# Side-chain swaps in a minibinder against an ECF sigma factor

The target was a bacterial RNA polymerase sigma-70 factor of the ECF subfamily. Its largely helical binding site combined hydrophobic side chains with acidic and basic patches.

Target sequence: MAEDRRRHCDALLREHRRIVFKVAAVYARNADDRQDLAQDIALQVWRSFASYDPARPFATWMYRVALNVGLSHARRERERPAMVGADMLDAMEGGTPIAEPDERLLQLARAIEGLEPLERALALLYLDELPYAEIAAVLGLSETNVGTRIARLKQRLRRRMEAHHGT

Starting binder, 67 residues: DDLFDRAFDRARKANRIYRDHGRPAARRYIREVLRDLERRARRSGGSRDDRDALPFLPAFFRIFIAA

Structure prediction before any mutation:
Amino acid sequence: MAEDRRRHCDALLREHRRIVFKVAAVYARNADDRQDLAQDIALQVWRSFASYDPARPFATWMYRVALNVGLSHARRERERPAMVGADMLDAMEGGTPIAEPDERLLQLARAIEGLEPLERALALLYLDELPYAEIAAVLGLSETNVGTRIARLKQRLRRRMEAHHGT
Amino acid sequence: DDLFDRAFDRARKANRIYRDHGRPAARRYIREVLRDLERRARRSGGSRDDRDALPFLPAFFRIFIAA
């Protein structure tokens, strides 16, 4: 029973390991943090597997677990400029941007970092093609609210780019 | 259908390719998408907003696709 559960969890985690890396990429501040966050997510999925209801989609449950870890991580790090800080650390460690930083690339990176943690989660789930009902379940929203928020997310990204160009 | 709507649609397909064929295939698809969007933005004299947004799409794909 316990050994069978462990084998089952390992198989599902391996099959869906993309979720670990994608959530870590969205919430981590740099490459080292991404590796640590990915390990924390995988560990929490394993620890929480006993609570997984097999009648429900595994990817949806796993996203919920992973996003809880990622959101908690983001809250602990509070307002660090993750993308800018990562570029600075890479430069200090001997990894530099191959080309001069483009002001527009820095503006977009700041705009994406300025997205609320919920907006980042929404974009990730939508782009991974989860049905709106599953996105709603993961985020605690109605399906109608999911659709409205996706439309607003796209408009917000456009506006943030335009504001940076206009400033 | 503006540049960001196209980018979102292509990102969904890139994620599908990633699931079915792995990361190298998804990265090849993303490069093809970026080339196509660049040609479209330049060929018609596309809007200033589209041309200004084009250089940011690699970061968009990197962040939301992990590719």
């Amino acid at each position: 029973m316990a050994e069978d559960r462990r084998r089952h969890c390992d198989a599902l985690l391996r099959e869906h390991r993309r979720i670990v890396f994608k959530v870590a990429a969205v919430y981590a501040r740099n490459a080292d943090d991404r590796q640590d966050l990915a390990q924390d997510i995988a560990l929490q999925v394993w620890r929480s597997f006993a609570s997984y209801d097999p009648a429900r989609p595994f990817a949806t449950w796993m996203y919920r677990v992973a996003l809880n870890v990622g959101l908690s991580h983001a809250r602990r790090e509070r307002e660090r400029p993750a993308m800018v800080g990562a570029d600075m650390l890479d430069a200090m460690e001997g990894g530099t941007p191959i080309a001069e930083p483009d002001e527009r690339l820095l503006q977009l990176a700041r705009a994406i970092e300025g997205l609320e943690p919920l907006e980042r989660a929404l974009a990730l789930l939508y782009l991974d093609e989860l049905p709106y009902a599953e996105i709603a379940a993961v985020l605690g929203l109605s399906e109608t609210n999911v659709g409205t928020r996706i439309a607003r997310l796209k408009q917000r990204l456009r506006r943030r780019m335009e504001a940076h160009h206009g400033t | 259908d503006d540049l960001f709507d196209r980018a979102f649609d292509r990102a969904r397909k890139a994620n599908r390719i990633y699931r079915d064929h792995g990361r190298p295939a998804a990265r090849r698809y993303i490069r093809e998408v970026l080339r196509d969007l660049e040609r479209r933005a330049r060929r018609s004299g596309g809007s200033r907003d589209d041309r200004d947004a084009l250089p940011f799409l690699p970061a968009f794909f990197r962040i939301f696709i992990a590719a």

Binder helix 1 ran past target Arg158, Leu127 and Glu129, while helix 3 lay against target Leu108, Ile112 and Met161. All structures and outcomes described here came from computation, with no affinity measured. Each design was made from, and compared with, the best one so far, called the parent.

## Charged contacts and the surface around target Leu127

Design 1 combined Arg19Phe, Asp49Gly, Ala53Val and Ile65Phe. Binder Arg19 had formed salt bridges with target Asp128 and Glu129, Asp49 lay near target Glu162, and Ala53 and Ile65 grazed the surface. The swaps were expected to reduce affinity sharply. No reliable pose emerged, possibly because the salt bridges were lost, although no swap was tested alone.

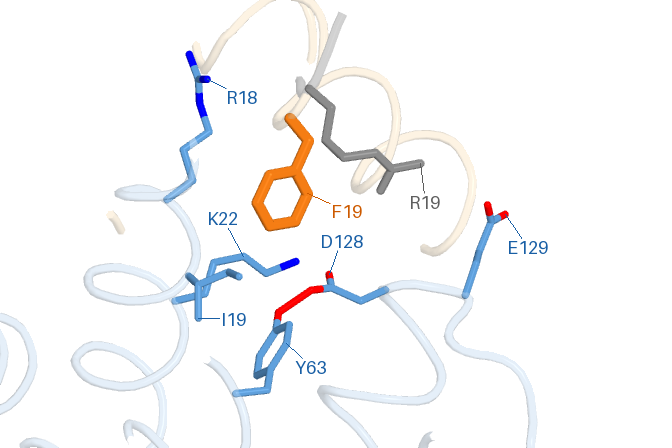
Arg19Phe near target Arg18, Asp128 and Glu129, with the old side chain gray, the new one orange and target residues blue. Dashes in these pictures mark polar contacts in a single prediction; a bond that most other predictions lack is treated as absent in the text.

Design 2 carried Asp2Gly, Pro55Ala, Arg62Ser and Phe64Tyr. Binder Asp2 had paired with target Arg158 and Phe64 had rested on target Ala123 and Leu127, while Pro55 and Arg62 made little or no contact. Predicted affinity fell steeply, and the binder could not be placed with confidence. A lost charge pair or a hydroxyl in nonpolar surroundings may have contributed.

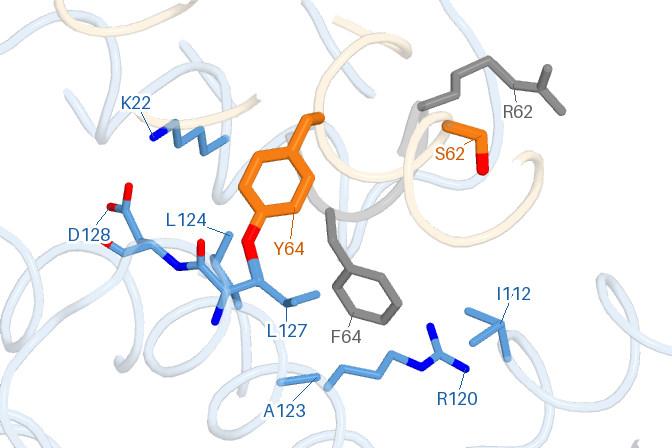
Phe64Tyr and Arg62Ser, shown with target Ile112, Ala123, Leu124 and Leu127.

Design 3 made the single swap Ala11Ile in helix 1, where alanine had scarcely reached target Leu127. It was expected to enhance affinity and became the parent. Ile11 packed against that leucine, probably filling a gap, and binder Asp2 and Phe60 gained packing on target Arg158 and Leu108, respectively.

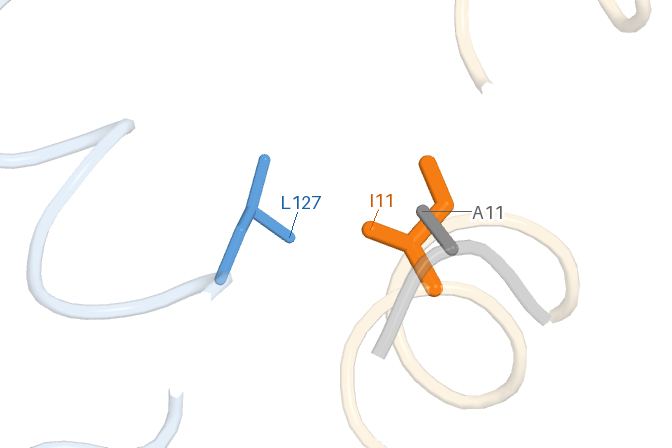
Ala11Ile beside target Leu127.

## Helix 3 and the polar flanks

In design 4, Pro58Gln replaced a helix 3 proline that had no persistent target contact. A large reduction in affinity was predicted, with no dependable pose. Contacts did not explain this, though the proline may have shaped the helix.

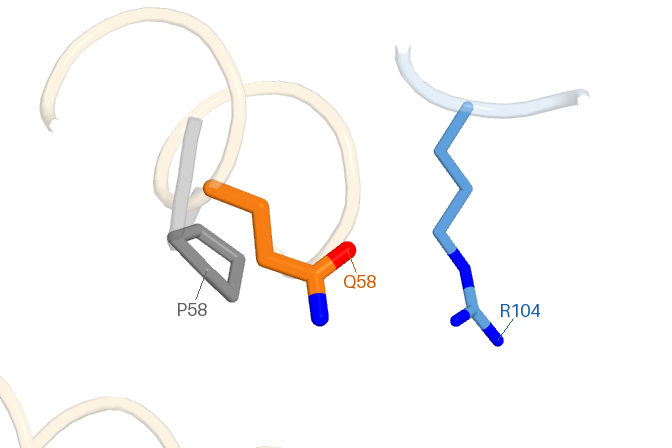
Pro58Gln, shown with target Arg104.

Design 5 paired Asp5Phe with Arg19Glu. Binder Asp5 had brushed target Lys154, whereas Arg19 had bridged to target Asp128 and Glu129. The pair was expected to reduce affinity greatly and left the binding mode uncertain. Repulsion between Glu19 and the acidic patch was a plausible cause.

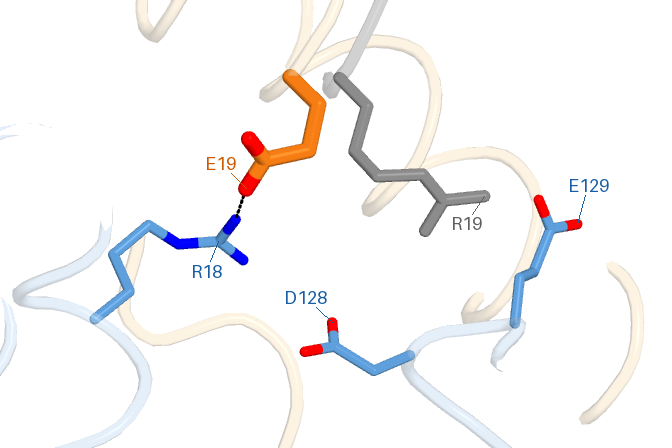
Arg19Glu near target Arg18, Asp128 and Glu129.

Design 6 introduced Ile11Val, Ala59Met, Phe60Ser and Phe64Tyr. The old residues had contacted target Leu127, Leu105, Leu108 and the pocket around Ala123, respectively. Modelled affinity dropped far below the parent's, and no convincing complex formed. Smaller side chains at binder positions 11 and 60 may have removed useful packing, but the effects could not be separated.

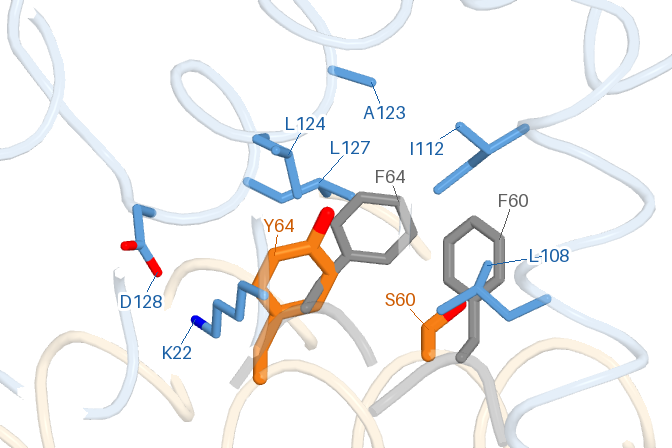
Phe64Tyr and Phe60Ser with target Leu108, Ile112, Ala123 and Leu127.

Design 7 changed only the ring lying against target Leu108, through Phe60Arg. This was expected to reduce affinity severely. No reliable pose remained, probably because a charged group was costly to bury among hydrophobic side chains.

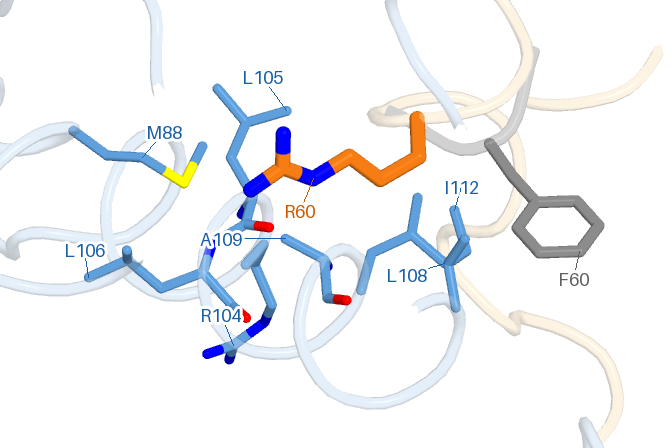
Phe60Arg overlaid on the parent's pose, with target Leu105, Leu108 and Ile112.

Design 8 combined Asn15Ser and Asp52Glu. Binder Asn15 had hydrogen-bonded to target Arg18, Lys22 and the Leu127 backbone, and Asp52 had touched target His165. Much weaker binding was predicted, with the placement unresolved. Serine may have been too short to maintain the hydrogen bonds, although Glu52 could also have mattered.

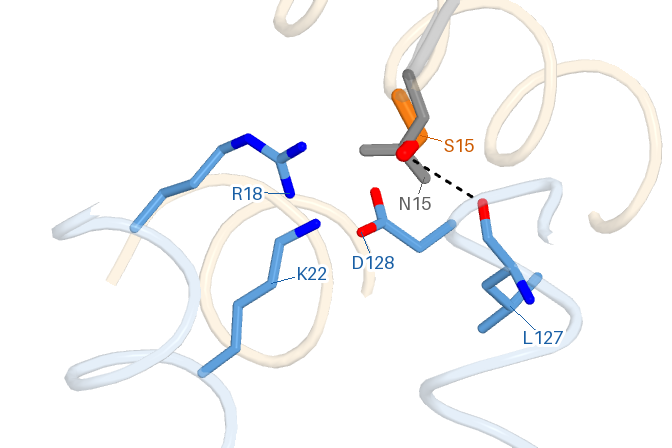
Asn15Ser among target Arg18, Lys22, Leu127 and Asp128.

In design 9, Ile63Tyr enlarged a helix 3 residue that had lightly touched target Val26, Leu108, Ile112 and nearby residues. The swap was expected to reduce affinity. Tyr63 packed against target Ala109 and Ile112, and binder Asp52 gained a salt bridge to target Arg104, but Asp2 lost packing on target Arg158. The bulky ring may have shifted the binder unfavorably.

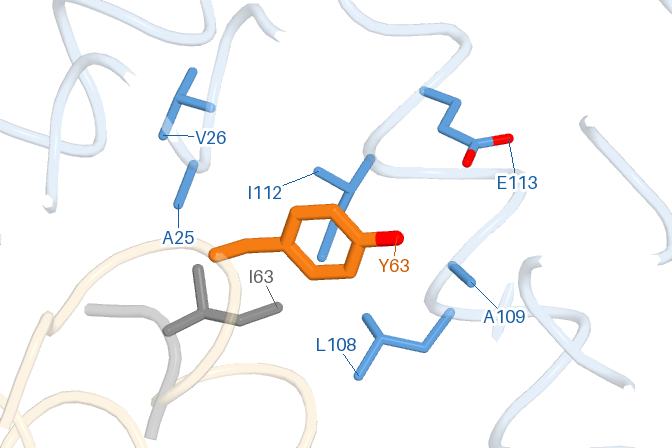
Ile63Tyr with target Val26, Leu108, Ala109 and Ile112.

## The hydrophobic face and the binder's termini

Design 10 joined Pro55Ile and Ala66Arg, at positions contacting target Arg104 and Lys22, respectively. Predicted affinity was essentially unchanged, and the parent was retained. Ile55 kept the proline's contact, while Arg66 only skimmed target Arg18, Phe21, Lys22 and Met92, apparently adding little.

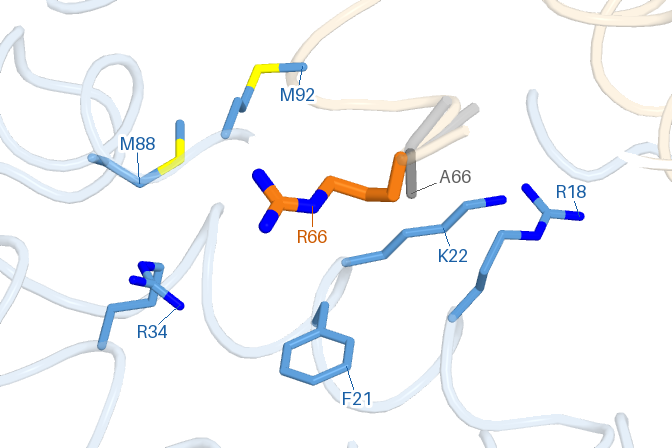
Ala66Arg near target Arg18, Phe21, Lys22 and Met92.

Design 11 comprised Asp2Tyr, Ile11Trp, Asp49Asn and Phe64Tyr. Binder Asp2 had paired with target Arg158, Asp49 lay near target Glu162, and both Ile11 and Phe64 had pressed against target Leu127. The set was expected to reduce affinity markedly and gave no trustworthy pose. Tryptophan may have crowded the interface. Tyr64 again accompanied a large loss, but was never tested alone.

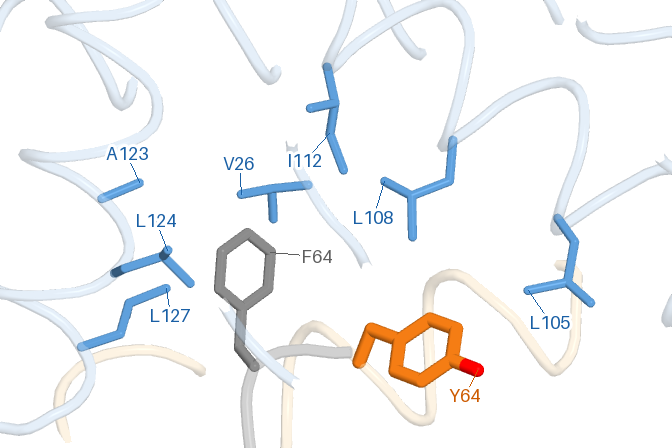
Phe64Tyr overlaid on the parent's pose, with target Val26, Ala123, Leu124 and Leu127.

Design 12 made the swaps Phe60Tyr and Ile65Ala. The phenylalanine had lain on target Leu108, and the isoleucine had grazed target Arg18 and Lys22. No appreciable change in affinity was expected, so the parent stayed. Tyr60 preserved the leucine contact, suggesting that either aromatic ring suited a position where arginine had not.

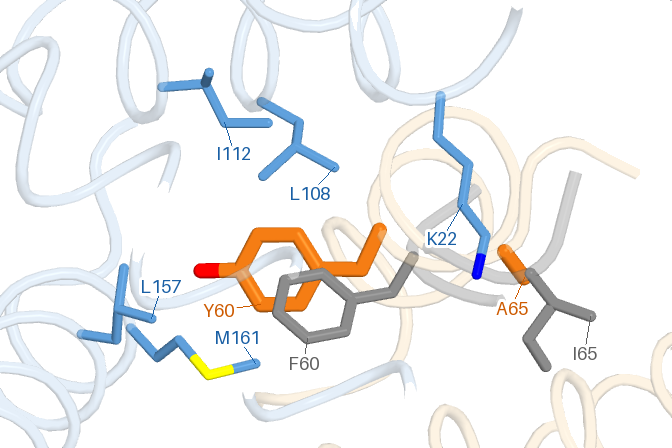
Phe60Tyr and Ile65Ala with target Lys22, Leu108 and Ile112.

Design 13 combined Phe4Val, Phe56Ile, Ala59Val and Ala66Arg. Both phenylalanines had contacted target Met161 and surrounding residues, while the alanines had touched target Leu105 and Lys22, respectively. Together the swaps were expected to enhance affinity, and all four were carried forward.

Val4 packed against target Lys154, Leu157 and Arg158. Ile56 and Val59 both reached target Leu108, Arg66 settled against target Arg18, Phe21 and Lys22, and binder Arg62 gained a hydrogen bond to the backbone of target Met92. Compact branched side chains may have seated the helices better, though no single swap could be credited.

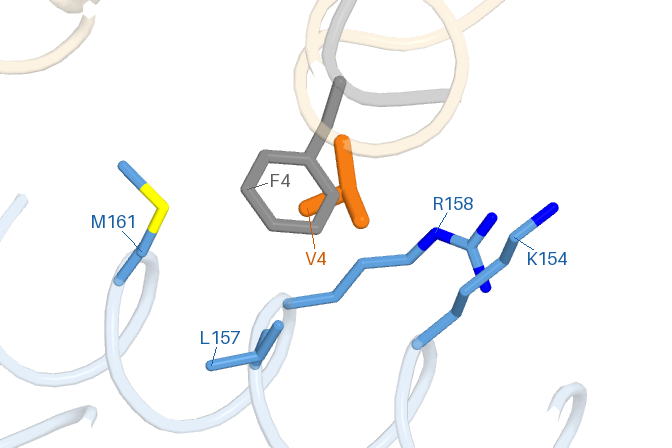
Phe4Val with target Lys154, Leu157, Arg158 and Met161.

## The helix 1 polar network and the rim at target His165

Design 14 carried Arg12Ile, Asn15Glu, Arg19Tyr and Pro55Gly. The helix 1 residues had hydrogen-bonded to the target backbone at Tyr126, Leu127 and Asp128, respectively, and Pro55 had touched target Arg104. Computed affinity fell heavily, and no pose was well supported. Replacing both arginines and adding an acid probably spoiled the charge match with target Asp128 and Glu129.

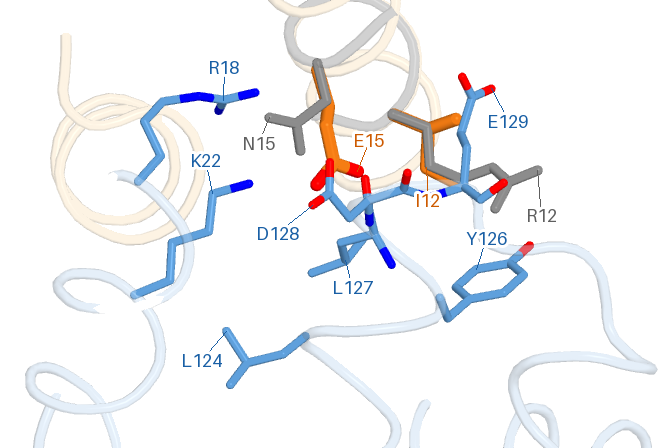
Asn15Glu and Arg12Ile overlaid on the parent's pose, with target Tyr126, Leu127, Asp128 and Glu129.

Design 15 paired Asn15Ser, within that network, with Ala67Val at the terminus, which had no lasting target contact. It was expected to reduce affinity substantially. Ser15 kept the bond to the target Leu127 backbone but lost those to Arg18 and Lys22, and binder Arg19 lost its salt bridge to target Asp128. Since Val67 also lacked steady contact, serine was the likelier cause, consistent with design 8.

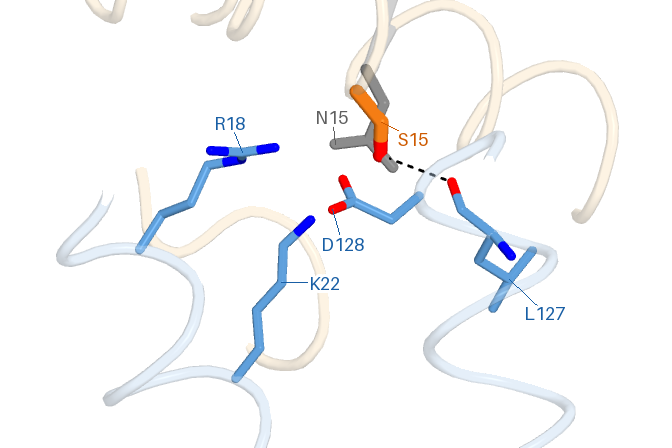
Asn15Ser beside target Arg18, Lys22, Leu127 and Asp128.

Design 16 introduced Arg48Leu and Asp52Asn in helix 3, where both old residues had hydrogen-bonded to target His165. Enhanced affinity was predicted, and both swaps were kept. Leu48 made no stable contact, Asn52 only brushed target Arg104 and His165, and binder Ile63 gained packing on target Met92. The local contacts did not explain the gain.

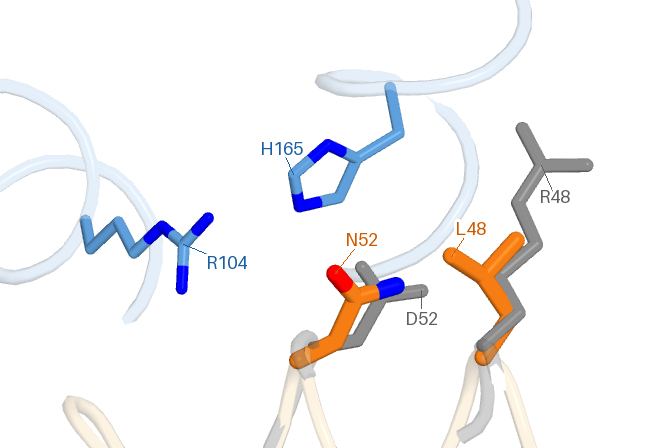
Asp52Asn and Arg48Leu with target Arg104 and His165.

## The interface as a whole

Design 16 was the best overall and was expected to bind far more strongly than the starting binder. It carried Phe4Val, Ala11Ile, Arg48Leu, Asp52Asn, Phe56Ile, Ala59Val and Ala66Arg.

Final sequence: DDLVDRAFDRIRKANRIYRDHGRPAARRYIREVLRDLERRARRSGGSLDDRNALPILPVFFRIFIRA

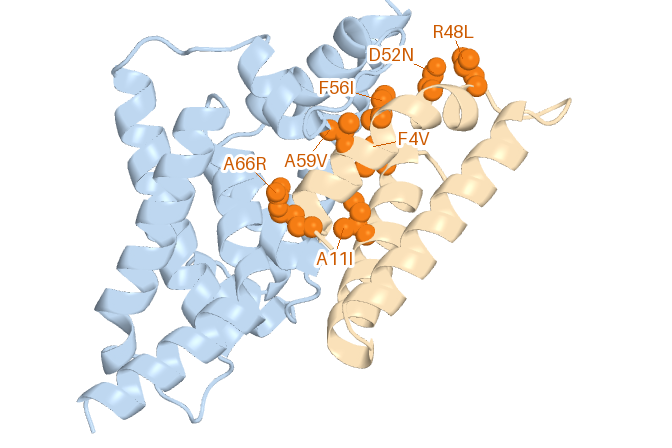
The final complex, with the target pale blue, the binder pale orange and side chains that differ from the start as orange spheres.

The predictions favored hydrophobic coverage of two target leucines. Binder Phe8, Ile11 and Phe64 surrounded Leu127, with Ala11Ile the only improvement traced to a single swap. Leu108 was covered by branched side chains at binder positions 56 and 59 and an aromatic ring at 60.

Around this core, the favored binder kept Arg12, Arg16 and Arg19 facing the target's acidic Asp128–Glu129 patch, Asn15 reaching target Arg18 and Lys22, and acids at positions 2 and 5 beside target Arg158. Hydrogen bonds to target His165 appeared dispensable. Single swaps argued against glutamine in place of Pro58, arginine at 60 and tyrosine at 63. Less directly, combined swaps argued against serine at 15, tyrosine at 64 and the loss of Arg19.